Interviewer: What is the target, and where does the binder sit?

Designer: It is Mobilization protein A from Eubacteriales. An 80-residue minibinder pairs with an exposed strand and covers the neighbouring helix. Every structure here, and every gain, loss or tie, is computed rather than measured.

Interviewer: The target sequence is: MAIYHLSTKIIGRSTGRTATAAAAYRAGIKIKDTRSGLLFDYTRRQHVGWRAIAAPDDAPAWALDRAKLWNAVEAAEKRGDAQLAREVEISLPLELSHLERLALIAAFVEAEFVKRGMVADIAVHDNIGNPHVHLLLTMRELKADGFGKKVREWNDKTLLEEWREA

The starting binder, our first baseline, is: MRIILELSPRAAEILLMLLEEAKKVAEKRGRKLEFDSTESNGRPAIVFNYKQFSFEELRKFAKENGYLDEYEELNEFLLQ

This is the structural model for those sequences.
């Protein structure tokens, strides 16, 4: 029996975190944070399977570049206590093929986040017996002219129900 | 929604072939299927519009057009 787990959290600057570090860690890549000058290098991280970014059709082309996207988020949020990103972590059904998991993730991301103007940074981790996806979401909608207003309209229980229906 | 998907070289090769064949079918039916091949973080990447072609439609296309072997190989190499 597959037991589905979905959790969310907010990546906040007041806790010493950055959007660039969060993205680099989850994707297992290297990102230089332009705001701080620091290099976040997680290229040695294992079990990162496939990576993707999904964006609204009218988002700028740079939204599909992970380093540019998250540096733009850091630049757009001026406050020291800024909420920088939302993470959604979901366990993936063991019975699904890799392509079936991809289809499920893409459908969920479109319906719940991209439709509302958010950009989703997707990283699947293929831990043995415990495959997971990490979604790192912009807090704000992103349009051709840049970041807009914050998106505020869901919680863990509602998202879990939508995932199960997906 | 536009997606950029980072893939192993073999998975990218297979997906690009499937997208090229699906594009031929779509164009005969008067529909667009736009995609590009690029690179992201030193890996092959494919950019496409999910509204024009979803992964569910990829499965259906492969089944209906005799590409199930290639679809299963794509699945095998997706995480490599």
């Amino acid at each position: 029996m597959a037991i589905y787990h979905l959790s969310t959290k907010i990546i906040g600057r007041s806790t010493g975190r950055t959007a660039t570090a969060a993205a680099a860690y989850r994707a297992g890549i290297k990102i230089k944070d332009t705001r701080s000058g620091l290099l976040f290098d997680y290229t040695r991280r294992q079990h990162v399977g496939w990576r993707a970014i999904a964006a609204p059709d009218d988002a700028p082309a740079w939204a599909l570049d992970r380093a540019k996207l998250w540096n733009a988020v850091e630049a757009a949020e001026k406050r020291g206590d800024a909420q920088l990103a939302r993470e959604v972590e979901i366990s993936l059904p063991l019975e699904l093929s890799h392509l079936e998991r991809l289809a499920l993730i893409a459908a969920f991301v479109e319906a719940e986040f991209v439709k509302r103007g958010m950009v989703a940074d997707i990283a699947v981790h293929d831990n043995i017996g415990n495959p997971h996806v990490h979604l790192l979401l912009t807090m704000r909608e992103l349009k051709a002219d840049g970041f807009g207003k914050k998106v505020r309209e869901w919680n863990d229980k509602t998202l879990l129900e939508e995932w199960r229906e997906a | 929604m536009r997606i950029i998907l980072e893939l192993s070289p073999r998975a990218a090769e297979i997906l690009l072939m499937l997208l090229e064949e699906a594009k031929k079918v779509a164009e005969k039916r008067g529909r667009k299927l736009e995609f590009d091949s690029t690179e992201s973080n030193g890996r092959p990447a494919i950019v496409f519009n999910y509204k024009q072609f979803s992964f569910e439609e990829l499965r259906k296309f492969a089944k209906e057009n005799g590409y199930l072997d290639e679809y299963e190989e794509l699945n095998e190499f997706l995480l490599q």

What do binder mutations E6D and N75M do?

Designer: Glu6 forms salt bridges with target Arg51 and Arg66; Asn75 hydrogen-bonds to target Ser97 and the backbone of His98 and Leu99. Predicted affinity falls. Asp6 keeps both bridges, but Met75 loses those hydrogen bonds, the likelier cost.

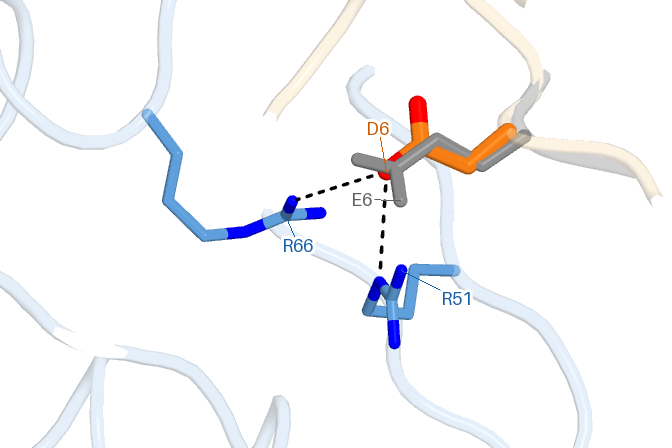
E6D beside target Arg51 and Arg66, with the old side chain gray, the new orange and target residues blue. Each close-up shows one of several predicted models, with close polar atoms joined by dashes; only those that persist from model to model count as bonds in the text.

Interviewer: And I3W with L79F?

Designer: Ile3 touches target Ala54; Leu79 meets target Gly49, Trp50, His98 and Asp126. The variant scores level with the baseline and is set aside. Both rings reach more target residues, Trp3 adding Leu102 and Phe79 Val124 among others, so extra contact alone seems insufficient.

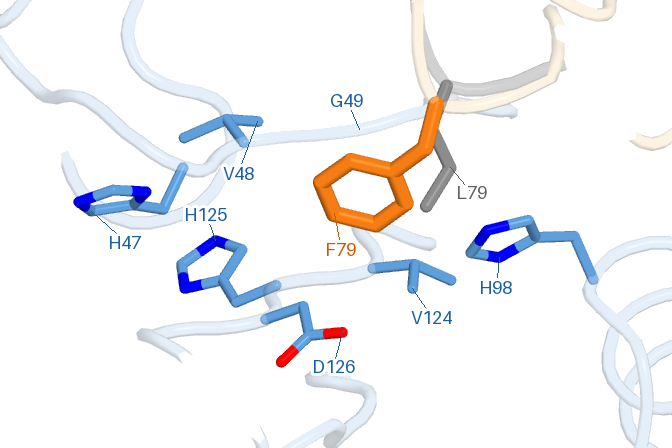
L79F among target His47, Gly49, His98, Val124 and Asp126.

Interviewer: What about M1L and K51N?

Designer: Met1 rests against target Ala54, Ala106, Glu110 and Val114; Lys51 pairs with target Asp57. A weaker binder is expected. Leu1 loses Ala106 and the salt bridge becomes a hydrogen bond; either could matter.

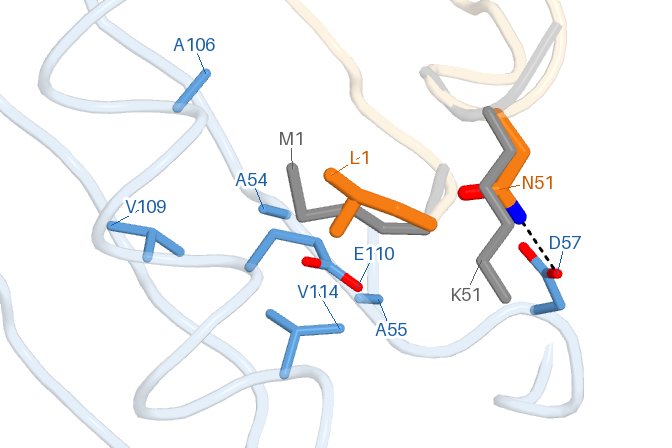
M1L and K51N near target Asp57, Ala106 and Glu110.

Interviewer: E6L with N75S?

Designer: These replace the arginine-pairing glutamate and the hydrogen-bonding asparagine. The variant scores below the baseline. Leu6 cannot form salt bridges, and Ser75 bonds only to target Leu99's backbone, so lost polar contacts probably explain it.

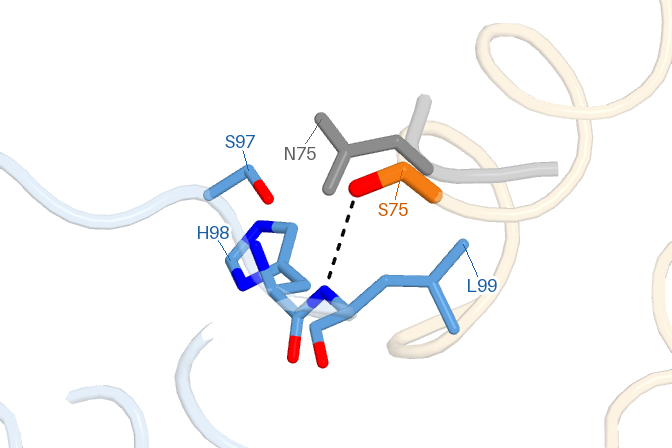
N75S beside target Ser97, His98 and Leu99.

Interviewer: How about L5Y and E6A?

Designer: Leu5 touches target Trp50 and Leu102, next to Glu6's salt bridges. The pair is predicted to destabilize the complex. Tyr5 keeps its partners and adds target Ala52, while Ala6 retains only backbone pairing, which suggests the missing charge matters.

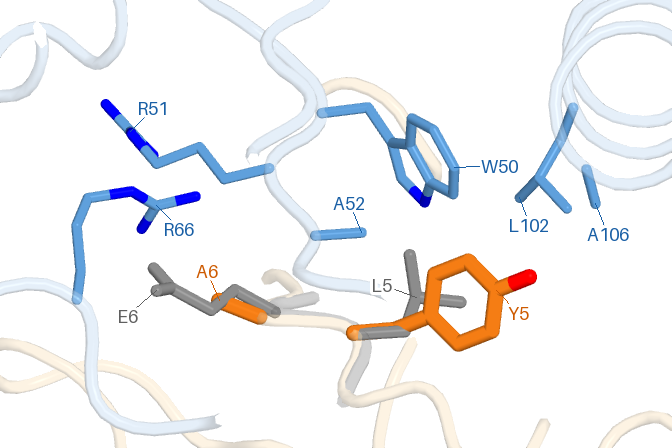
L5Y and E6A with target Trp50, Arg51, Arg66 and Leu102.

Interviewer: And L5Y with N75M?

Designer: Leu5 spans target Trp50 and Leu102, and Asn75 holds the start of the target helix. Predicted affinity falls sharply. Tyr5 trades Leu102 for target Ala52, Met75 makes no hydrogen bonds, and binder Lys51 and Phe55 lose contacts too, suggesting a wider shift.

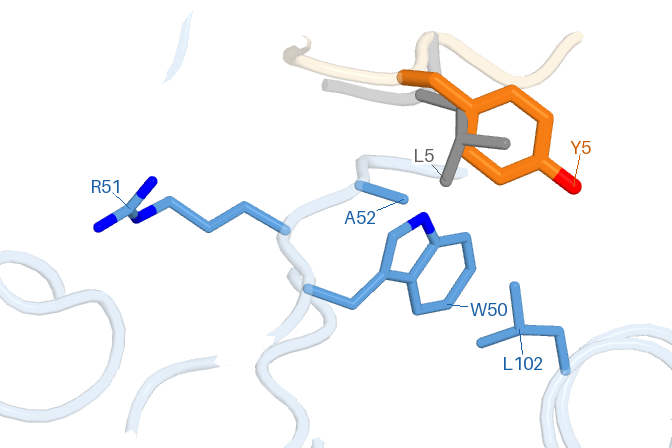
L5Y near target Trp50, Ala52 and Leu102.

Interviewer: What of Y71F and L74F?

Designer: Both original residues lean on target Leu99. The variant is less likely to bind, by the model. Both phenylalanines still touch Leu99, so the contacts don't explain it.

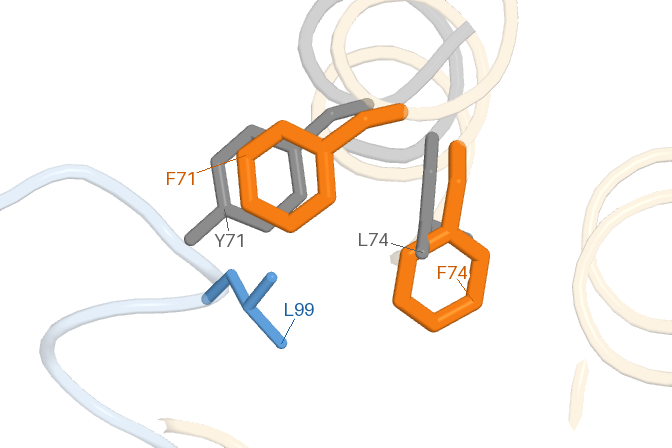
Y71F and L74F around target Leu99.

Interviewer: I4L with N75L?

Designer: Ile4 lies against target Ile53 and Leu64; Asn75 bonds to target Ser97 through Leu99. This scores below the baseline. Leu4 keeps its backbone pairing but loses side-chain contact with Ile53, and Leu75's side chain cannot hydrogen-bond. Both may contribute.

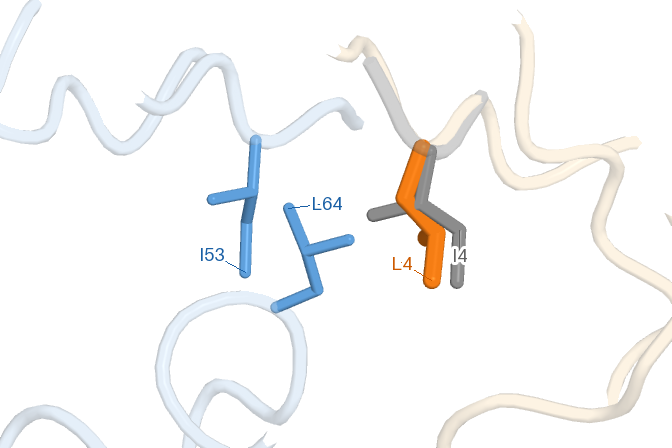
I4L beside target Ile53 and Leu64.

Interviewer: What happens with L74Y and L78F?

Designer: Both leucines touch target Leu99, and Leu78 also meets target Trp50, His98 and Leu102. Predicted affinity is about unchanged, so the baseline stays. The rings keep the same partners, apparently tolerated without adding much.

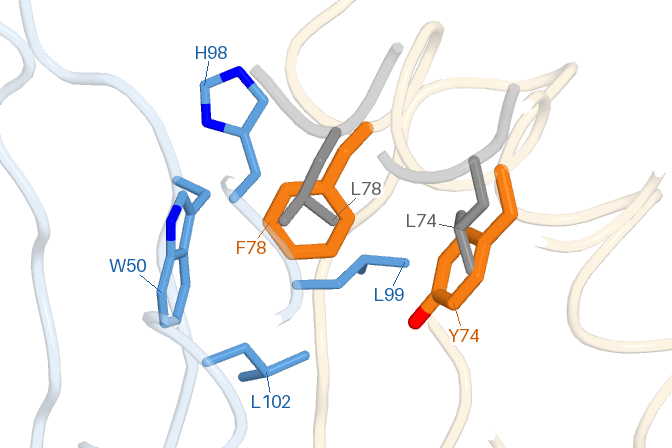
L74Y and L78F with target Trp50, His98, Leu99 and Leu102.

Interviewer: And N41Y with N75D?

Designer: Asn41 touches only target Ile29; Asn75 bonds to target Ser97 and the adjoining backbone. The pair is predicted to stabilize the complex and joins the baseline. Tyr41 adds packing against target Asp65, Arg66 and Ala67, hydrogen-bonding to Asp65, Ala67's backbone and, through its own backbone, Arg51. Asp75 keeps the hydrogen bonds, and its charge plausibly suits the helix's partially positive amino end. Binder Arg43 also gains bonds to the target backbone at Val48 and Gly49. Neither mutation can be credited alone.

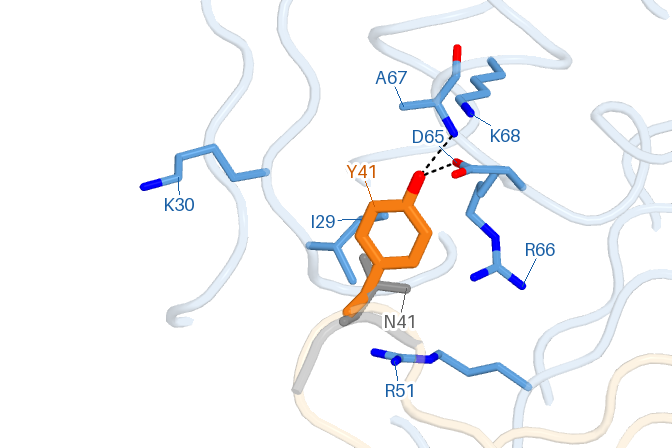
N41Y among target Ile29, Arg51, Asp65, Arg66 and Ala67.

Interviewer: From there, R2P and L79M?

Designer: In this baseline, Arg2 touches target Asp57 and Leu64 and bonds to Ala59's backbone; Leu79 meets target Gly49, His98 and Asp126. The variant scores about the same and isn't kept. Pro2 loses Leu64 and Ala59 but preserves backbone pairing with target Ala55, while Met79 adds target Val124, perhaps compensating.

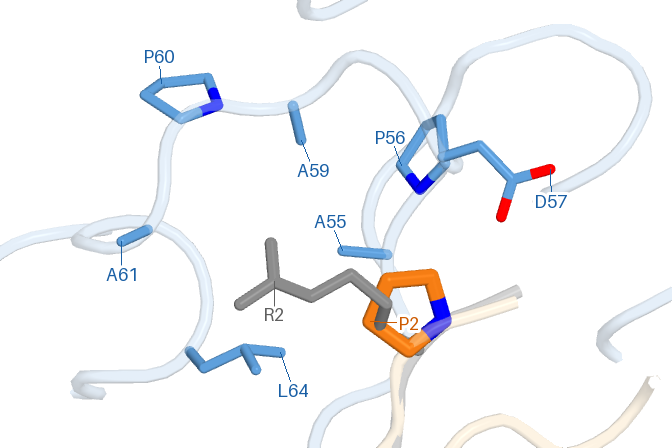
R2P near target Ala55, Asp57, Ala59 and Leu64.

Interviewer: What about E56V with L79M?

Designer: Glu56 rests on target Ala103, and Leu79 has those same three partners. Predicted affinity holds steady, and the baseline stands. Val56 only grazes Ala103, and Met79 swaps target Asp126 for Val124, suggesting these contacts are adaptable.

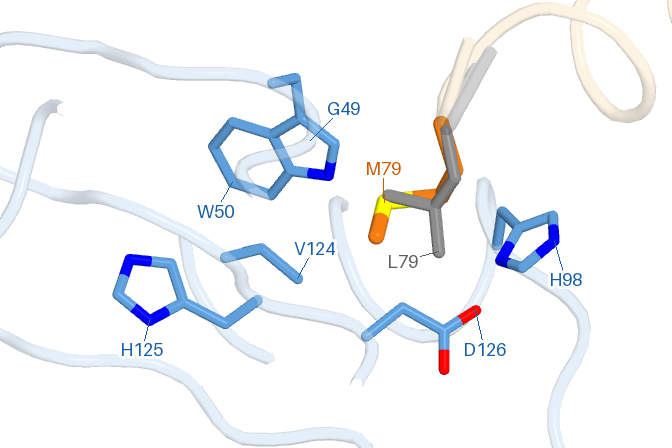
L79M among target Gly49, His98, Val124 and Asp126.

Interviewer: L7F and F55P?

Designer: Leu7 hardly reaches target Trp50; Phe55 covers target Leu102, Ala103 and Ala106. This is expected to be a weaker binder. Phe7 gains Trp50 and Leu102, but binder Leu5 and Leu78 lose Leu102, and Pro55 loses Ala106. Proline may also disturb its helix.

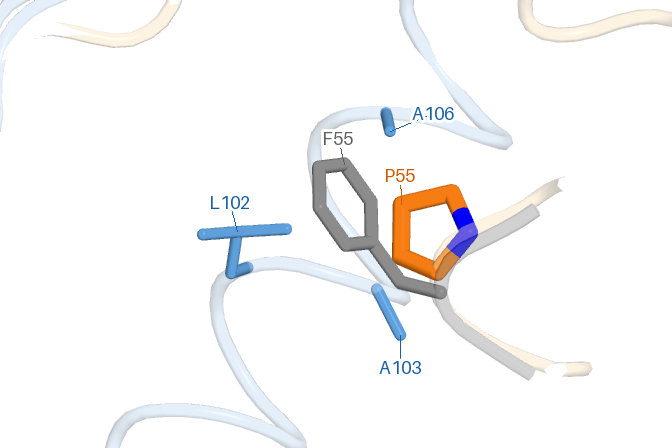
F55P against target Leu102, Ala103 and Ala106.

Interviewer: And R2P with V47I?

Designer: Arg2 contacts target Ala55, Asp57, Ala59 and Leu64, the last of which Val47 just brushes. The variant is about as likely to bind, by the model, and isn't adopted. Pro2 keeps Ala55 and Asp57, and Ile47 remains marginal, so the arginine side chain looks dispensable.

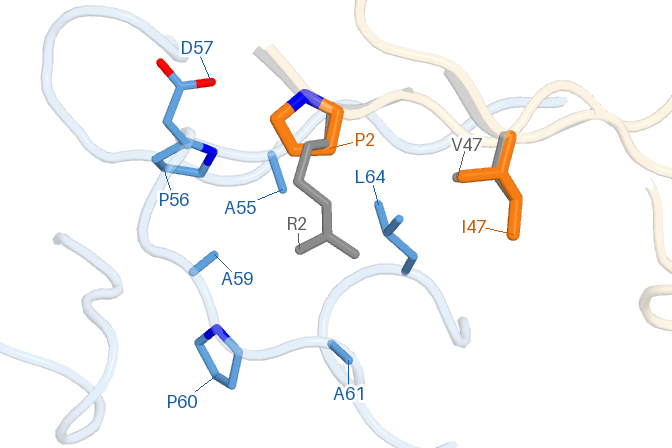
R2P and V47I near target Ala55, Asp57 and Leu64.

Interviewer: How about L15F with E56V?

Designer: Leu15 has no lasting target contact; Glu56 touches target Ala103. Predicted affinity rises, and both mutations are kept. Phe15 also lacks steady contact, and Val56 scarcely reaches Ala103. Elsewhere, binder Leu78 gains a backbone hydrogen bond with target Trp50, and binder Leu79 exchanges target Gly49 for Val124 and Pro131. Internal repacking might reposition the binder's tail, but neither mutation is tested alone.

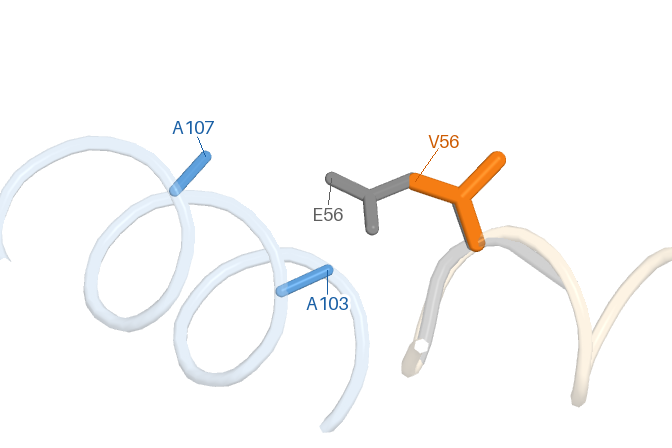
E56V beside target Ala103 and Ala107.

Interviewer: Which design is best overall?

Designer: That one, carrying L15F, N41Y, E56V and N75D. It scores far above the start, with a confidently predicted interface: MRIILELSPRAAEIFLMLLEEAKKVAEKRGRKLEFDSTESYGRPAIVFNYKQFSFVELRKFAKENGYLDEYEELDEFLLQ

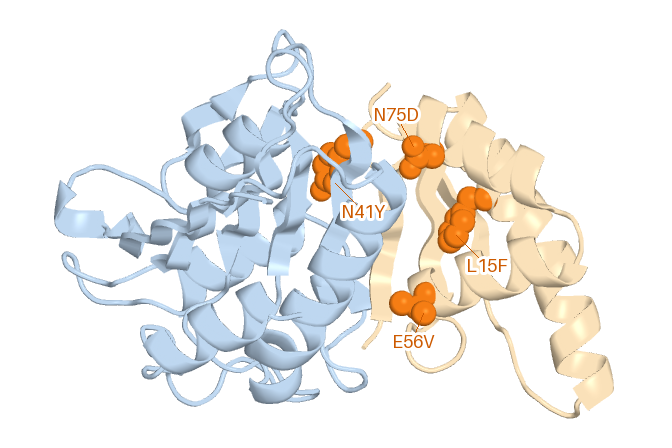
The final complex, with the target pale blue, the binder pale orange and the mutated side chains as orange spheres.

Interviewer: So what does this target want?

Designer: The predictions favor a binder strand whose positions 2, 4 and 6 pair with the backbone of target Ala55, Ile53 and Arg51. They favor Glu6 facing the target's arginines, Lys51 facing its Asp57, and Tyr41 offering a ring and hydrogen bonds around its Asp65 to Ala67. Binder position 75 appears to need a short hydrogen-bond acceptor, aspartate or asparagine, at the target helix's start. Hydrophobic binder residues Met1, Phe55, Tyr71, Leu74 and Leu78 cover that helix.

They disfavor hydrophobic residues or serine at binder position 75, uncharged residues at 6 and proline at 55, though each lesson comes from paired mutations. Larger rings at 3, 74, 78 and 79 bring no predicted gain in the combinations tried.